Biochemist: The target is the mitochondrial single-stranded DNA-binding protein of Nematostella vectensis.

Target sequence: MGCLLIPLMETLGYCCYLARESNLGVVTKEDRLEDVSRKSFETGLNSVQLIGYTGADPQSFGTDSHSGTRLSLATTSYYRTKDDKLHSKTSWHNISIFKPSLQEKVNLHVRRGSRLFVQGSLDYTSYVDQDGQKKYSTSIIPNDIIILNSRPSPEEEEDF

Starting nanobody, numbered sequentially: QVQLVESGGGLVQPGGSLRLSCAASGIDIRYDPVGWYRQAPGKQRELVARSAFGASPVYADSVKGRFTISRDNDKSTVYLQMNSLKPEDTAVYYCNIHSVDPDSLEPKESWGQGTQVTVSS

Structural biologist: Every structure and outcome here is computed rather than measured.

Biochemist: If the starting nanobody, our reference, acquires R50G and S99G, which way does binding move?

Structural biologist: Probably nowhere, so the reference stays. In CDR2, Gly50 gives up arginine's hydrogen bond to the target's Ser88 and most of its contact with Tyr78. However, the binder's Leu47 and Ser51 now engage that tyrosine, and Gly99 in CDR3 forms a backbone hydrogen bond to the target's Trp92. Gains and losses may cancel.

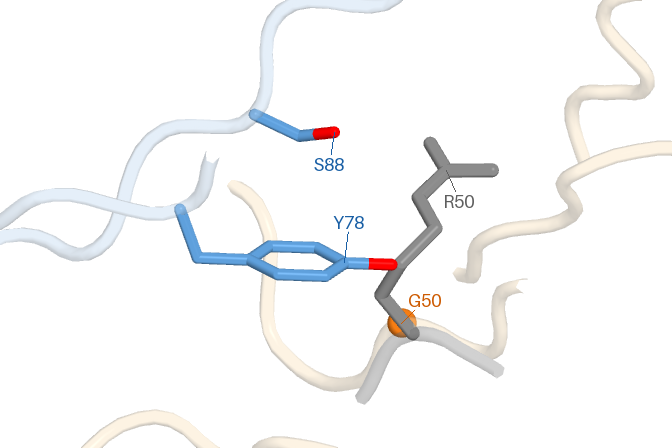
R50G beside target Tyr78 and Ser88, with old side chains gray, new ones orange and target residues blue. In every panel, a dashed line is a polar contact in that particular model; only those that persist from model to model count as bonds in the text.

Biochemist: Is Y31S with P102G affinity-enhancing, affinity-reducing or neutral?

Structural biologist: Strongly reducing, by prediction, with no reliable binding mode. Tyr31 in CDR1 rests against the target's Arg112 and Gly113, while Pro102's backbone bonds to the target's Gln59. Serine removes bulk and glycine loosens CDR3; either could be responsible.

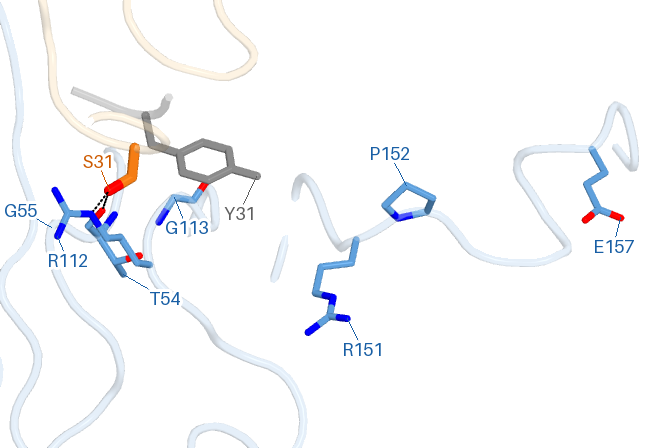
Y31S near target Arg112, Gly113 and Arg151.

Biochemist: Does S99G with P102Q bind more tightly or more loosely?

Structural biologist: More tightly in the model, and it becomes the reference. Gly99 again bonds to the target's Trp92, which serine only grazes. Gln102 keeps the Gln59 backbone bond, while its longer, polar side chain hydrogen-bonds to the target's Gly55 backbone and lies against Ala56 and Arg112. Together these seem to outweigh the lost salt bridge between binder Arg30 and target Glu157.

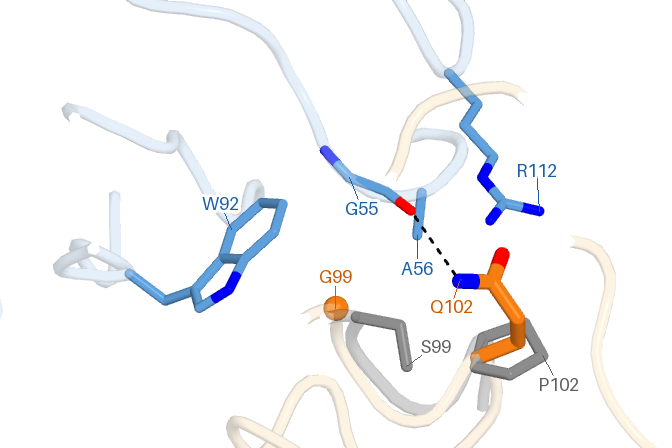
P102Q and S99G with target Gly55, Ala56, Trp92 and Arg112.

Biochemist: Would H98I with L105G, both in CDR3, be a step backward?

Structural biologist: Yes, a large predicted one, leaving no convincing complex. His98 contacts the target's Thr90 and Trp92, and Leu105 covers its Gln59, Arg70 and Leu71. Glycine cannot supply that nonpolar cover, a plausible cause, though this trial cannot separate the mutations.

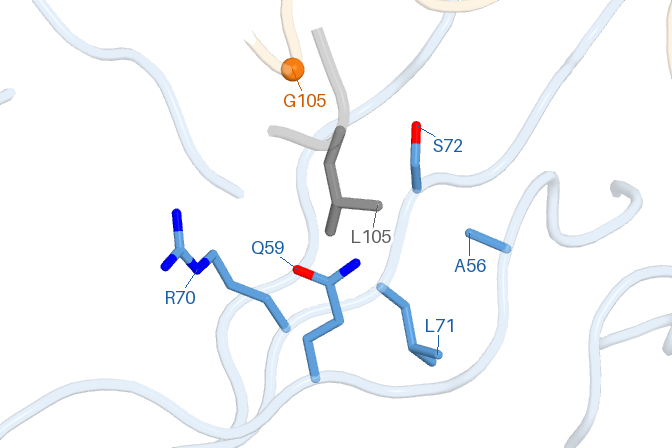
L105G near target Gln59, Arg70 and Leu71.

Biochemist: Where do G99T and Q102P take binding?

Structural biologist: Far downward, most likely; the model finds no dependable fit. Proline lacks glutamine's reach toward the target's Gly55, yet the starting design accommodates it. I therefore also suspect that branched Thr99 distorts the backbone beside the target's Trp92.

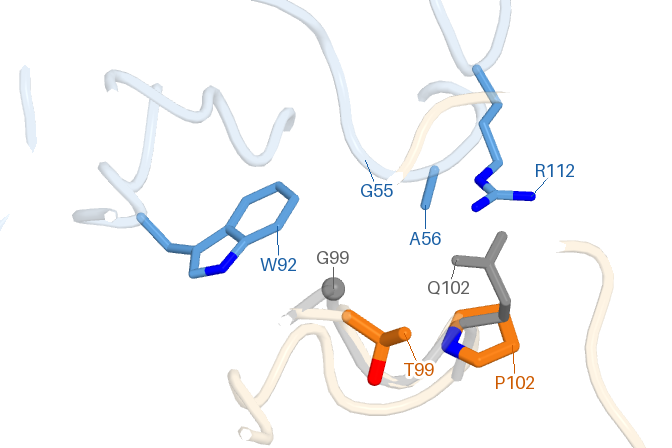
Q102P and G99T with target Gly55, Ala56, Trp92 and Arg112.

Biochemist: How would you classify Y31D with P57K?

Structural biologist: Predicted to be sharply affinity-reducing, with no settled placement. Pro57 in CDR2 makes no lasting contact, though it may shape the loop. Aspartate might seem suited to the target's Arg112, but it sacrifices tyrosine's broad surface, which could matter more than charge.

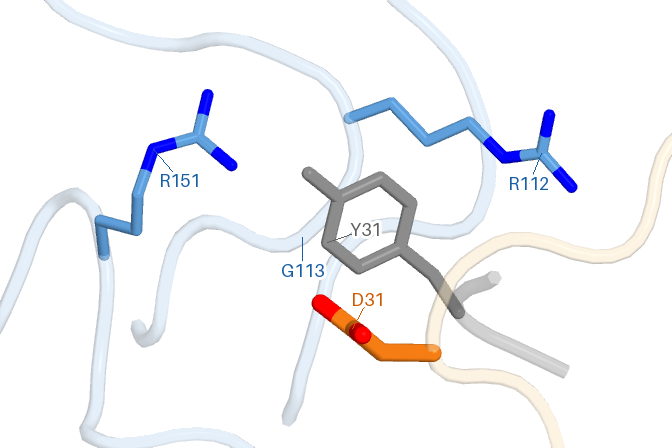
Y31D near target Arg112, Gly113 and Arg151.

Biochemist: Is binding tighter or looser with A55G and Q102W?

Structural biologist: Much looser, the prediction says, and the binding mode is unresolved. Ala55 in CDR2 has no consistent contact to lose. Tryptophan may be too bulky where Gln102 fits against the target's Gly55, Ala56 and Arg112, although extra flexibility from glycine could contribute.

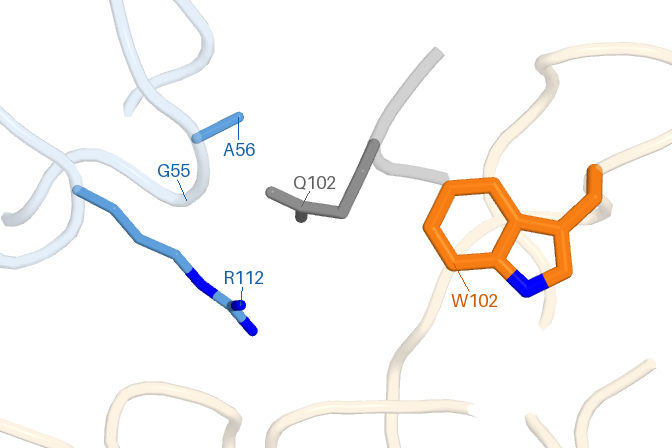
Q102W near target Gly55, Ala56 and Arg112.

Biochemist: Are G54N and V100D a setback?

Structural biologist: Yes, computed binding worsens greatly, and the nanobody docks differently. Val100 in CDR3 sits against the target's Gly55 and Trp92, whereas Asp100 ends up by Ser88 and Lys89. Burying a charge against tryptophan is probably costly. Asn54 in CDR2 also loses glycine's faint contact with the target's Tyr53.

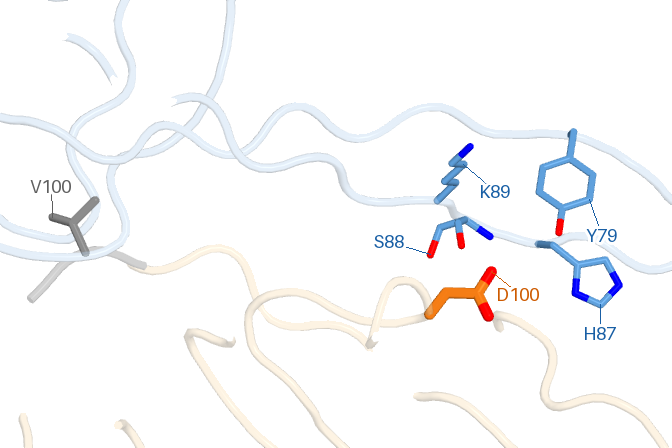
V100D with target Tyr79, His87, Ser88 and Lys89.

Biochemist: Suppose the reference acquires Y31L and S51K. Which way does binding go?

Structural biologist: It is expected to stay flat, so neither is kept. Leucine contacts the target's Arg112 and Gly113 as tyrosine does, suggesting that nonpolar bulk suffices without an aromatic ring. Position 51 makes no sustained contact as serine or lysine.

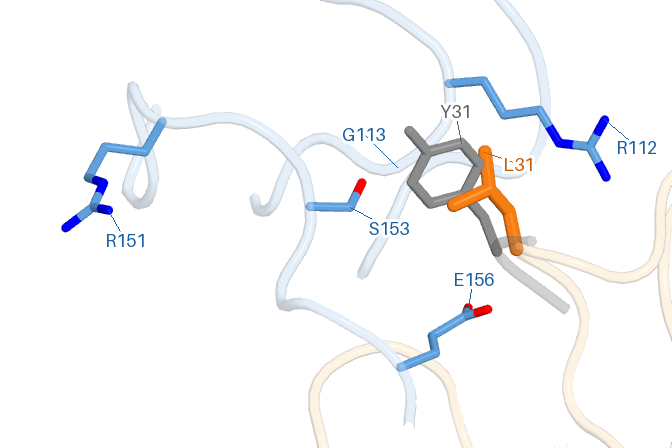
Y31L with target Arg112, Gly113 and Arg151.

Biochemist: Which class does D28W with P57Y fall into?

Structural biologist: Heavily affinity-reducing in the prediction, with no credible docking. Asp28 in CDR1 holds the target's Arg112 through a salt bridge and a backbone hydrogen bond. Tryptophan cannot pair with that charge, but replacing Pro57 might also disturb CDR2.

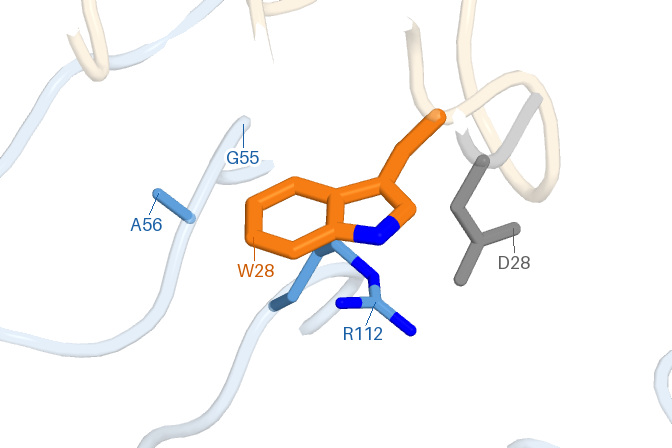
D28W near target Gly55, Ala56 and Arg112.

Biochemist: Do P33N and A55L tighten or loosen binding?

Structural biologist: They tighten predicted binding, and this is the new reference. Pro33 in CDR1 simply leans on the target's Thr90; asparagine's amide hydrogen-bonds to both Thr76 and Thr90. Leu55 reaches the target's Thr76 and Tyr78, which alanine does not. Either may drive the gain, which comes despite binder Arg50 losing its hydrogen bonds.

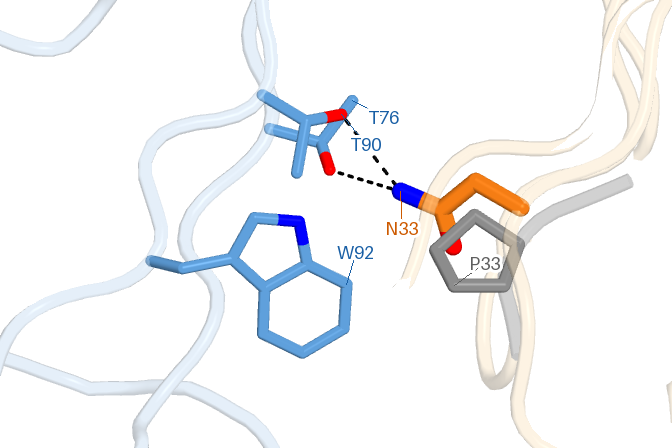
P33N with target Thr76, Thr90 and Trp92.

Biochemist: Would S51D with A52V set the binder back?

Structural biologist: Yes, modelled binding worsens. Valine touches the target's Thr76 as alanine does, and Asp51 finds no partner. Meanwhile, binder Asn33 loses its Thr76 bond, and framework Leu47 leaves the target's His87 and Ser88. The added branching or charge may nudge CDR2 out of place.

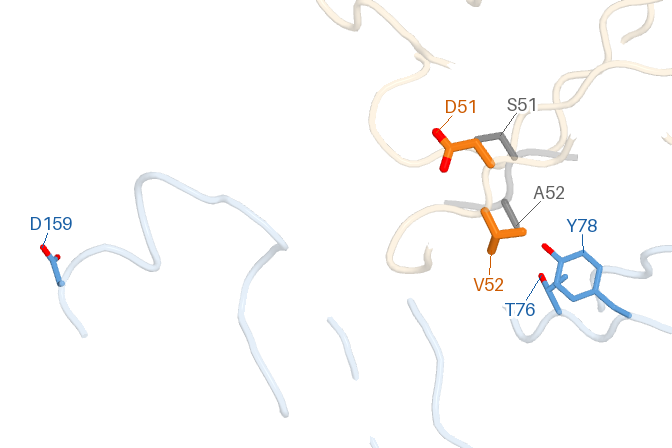
A52V and S51D with target Thr76, Tyr78 and Asp159.

Biochemist: Which direction does binding take with A52P and H98I?

Structural biologist: Probably neither, and the reference stands. Pro52 preserves contact with the target's Thr76, and Ile98 lies on Thr90 and Trp92 like histidine, though binder Leu55 slips off Thr76. Isoleucine is tolerated here, pointing to L105G as the likelier problem in their earlier pairing.

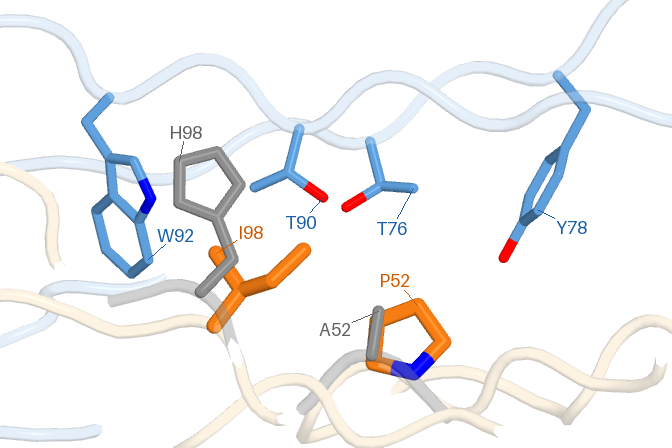
H98I and A52P with target Thr76, Tyr78, Thr90 and Trp92.

Biochemist: And Y31P with S51T: enhancing, reducing or neutral?

Structural biologist: Severely affinity-reducing, as computed, with no trustworthy complex. Proline constrains the CDR1 backbone and probably cannot cover the target's Arg112 and Gly113 as tyrosine or leucine does. Ser51 has no persistent contact to lose, though a branched threonine might disturb CDR2.

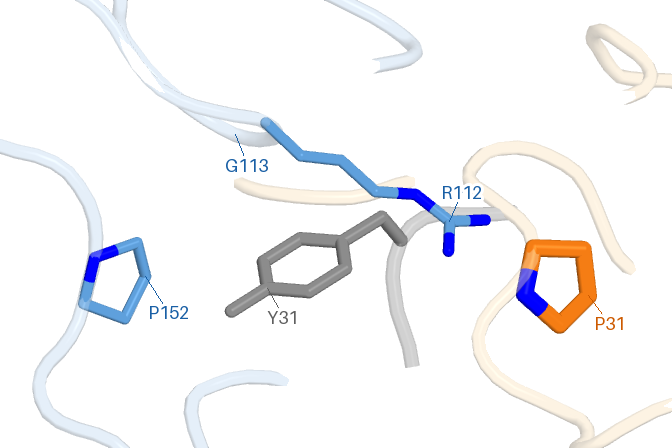
Y31P near target Arg112, Gly113 and Pro152.

Biochemist: Does R50G with H98I bind more tightly or more loosely than the reference?

Structural biologist: More tightly, by prediction, so both are kept. Ile98 maintains the contacts with the target's Thr90 and Trp92. Removing Arg50 apparently lets binder Leu47 and the Ser51 backbone reach the target's Tyr78 again, and now the arginine has no hydrogen bonds to forfeit. Each mutation also appears in a neutral pair, so neither earns sole credit.

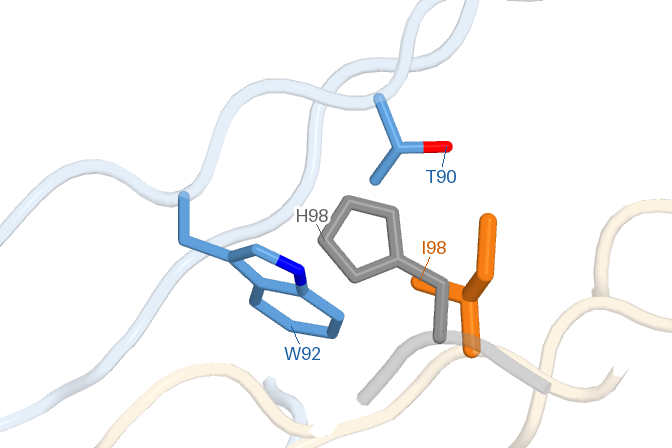
H98I with target Thr90 and Trp92.

Biochemist: Which design is best overall?

Structural biologist: That last one, carrying P33N, R50G, A55L, H98I, S99G and P102Q. It is predicted to bind far better than the start, with a confidently modelled interface.

Final sequence: QVQLVESGGGLVQPGGSLRLSCAASGIDIRYDNVGWYRQAPGKQRELVAGSAFGLSPVYADSVKGRFTISRDNDKSTVYLQMNSLKPEDTAVYYCNIIGVDQDSLEPKESWGQGTQVTVSS

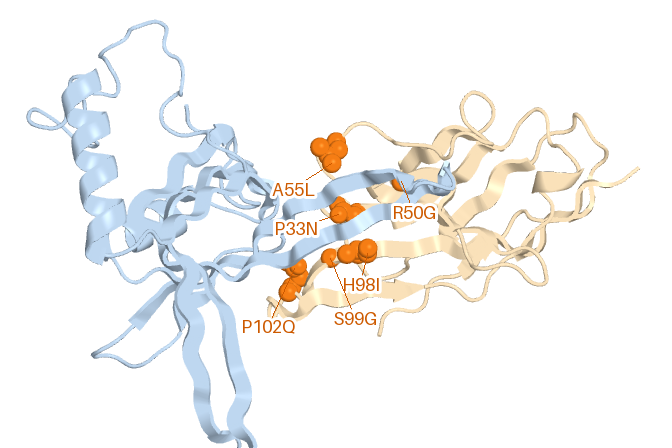
The final complex, target pale blue and binder pale orange, with side chains that differ from the start as orange spheres.

Biochemist: So what does this target want from a binder?

Structural biologist: The predictions favor nonpolar cover with well-placed polar groups. Around the target's Arg112, that means aspartates at binder positions 28 and 32, tyrosine or leucine at 31, and glutamine at 102, which also bonds to the target's Gly55 and Gln59. The target's Trp92 suits binder Ile98, Val100 and Pro107, with glycine at 99, while binder Leu105 covers the target's Gln59 and Arg70. Binder Asn33 bridges the target's Thr76 and Thr90, and glycine at 50 seems to make room for Leu47 and the CDR2 backbone against the target's Tyr78.

They disfavor variants with a small residue or proline at binder position 31, tryptophan at 28 or 102, threonine at 99, aspartate at 100, glycine at 105, or a replacement for Pro57. All mutations come in pairs, so each individual preference remains an inference.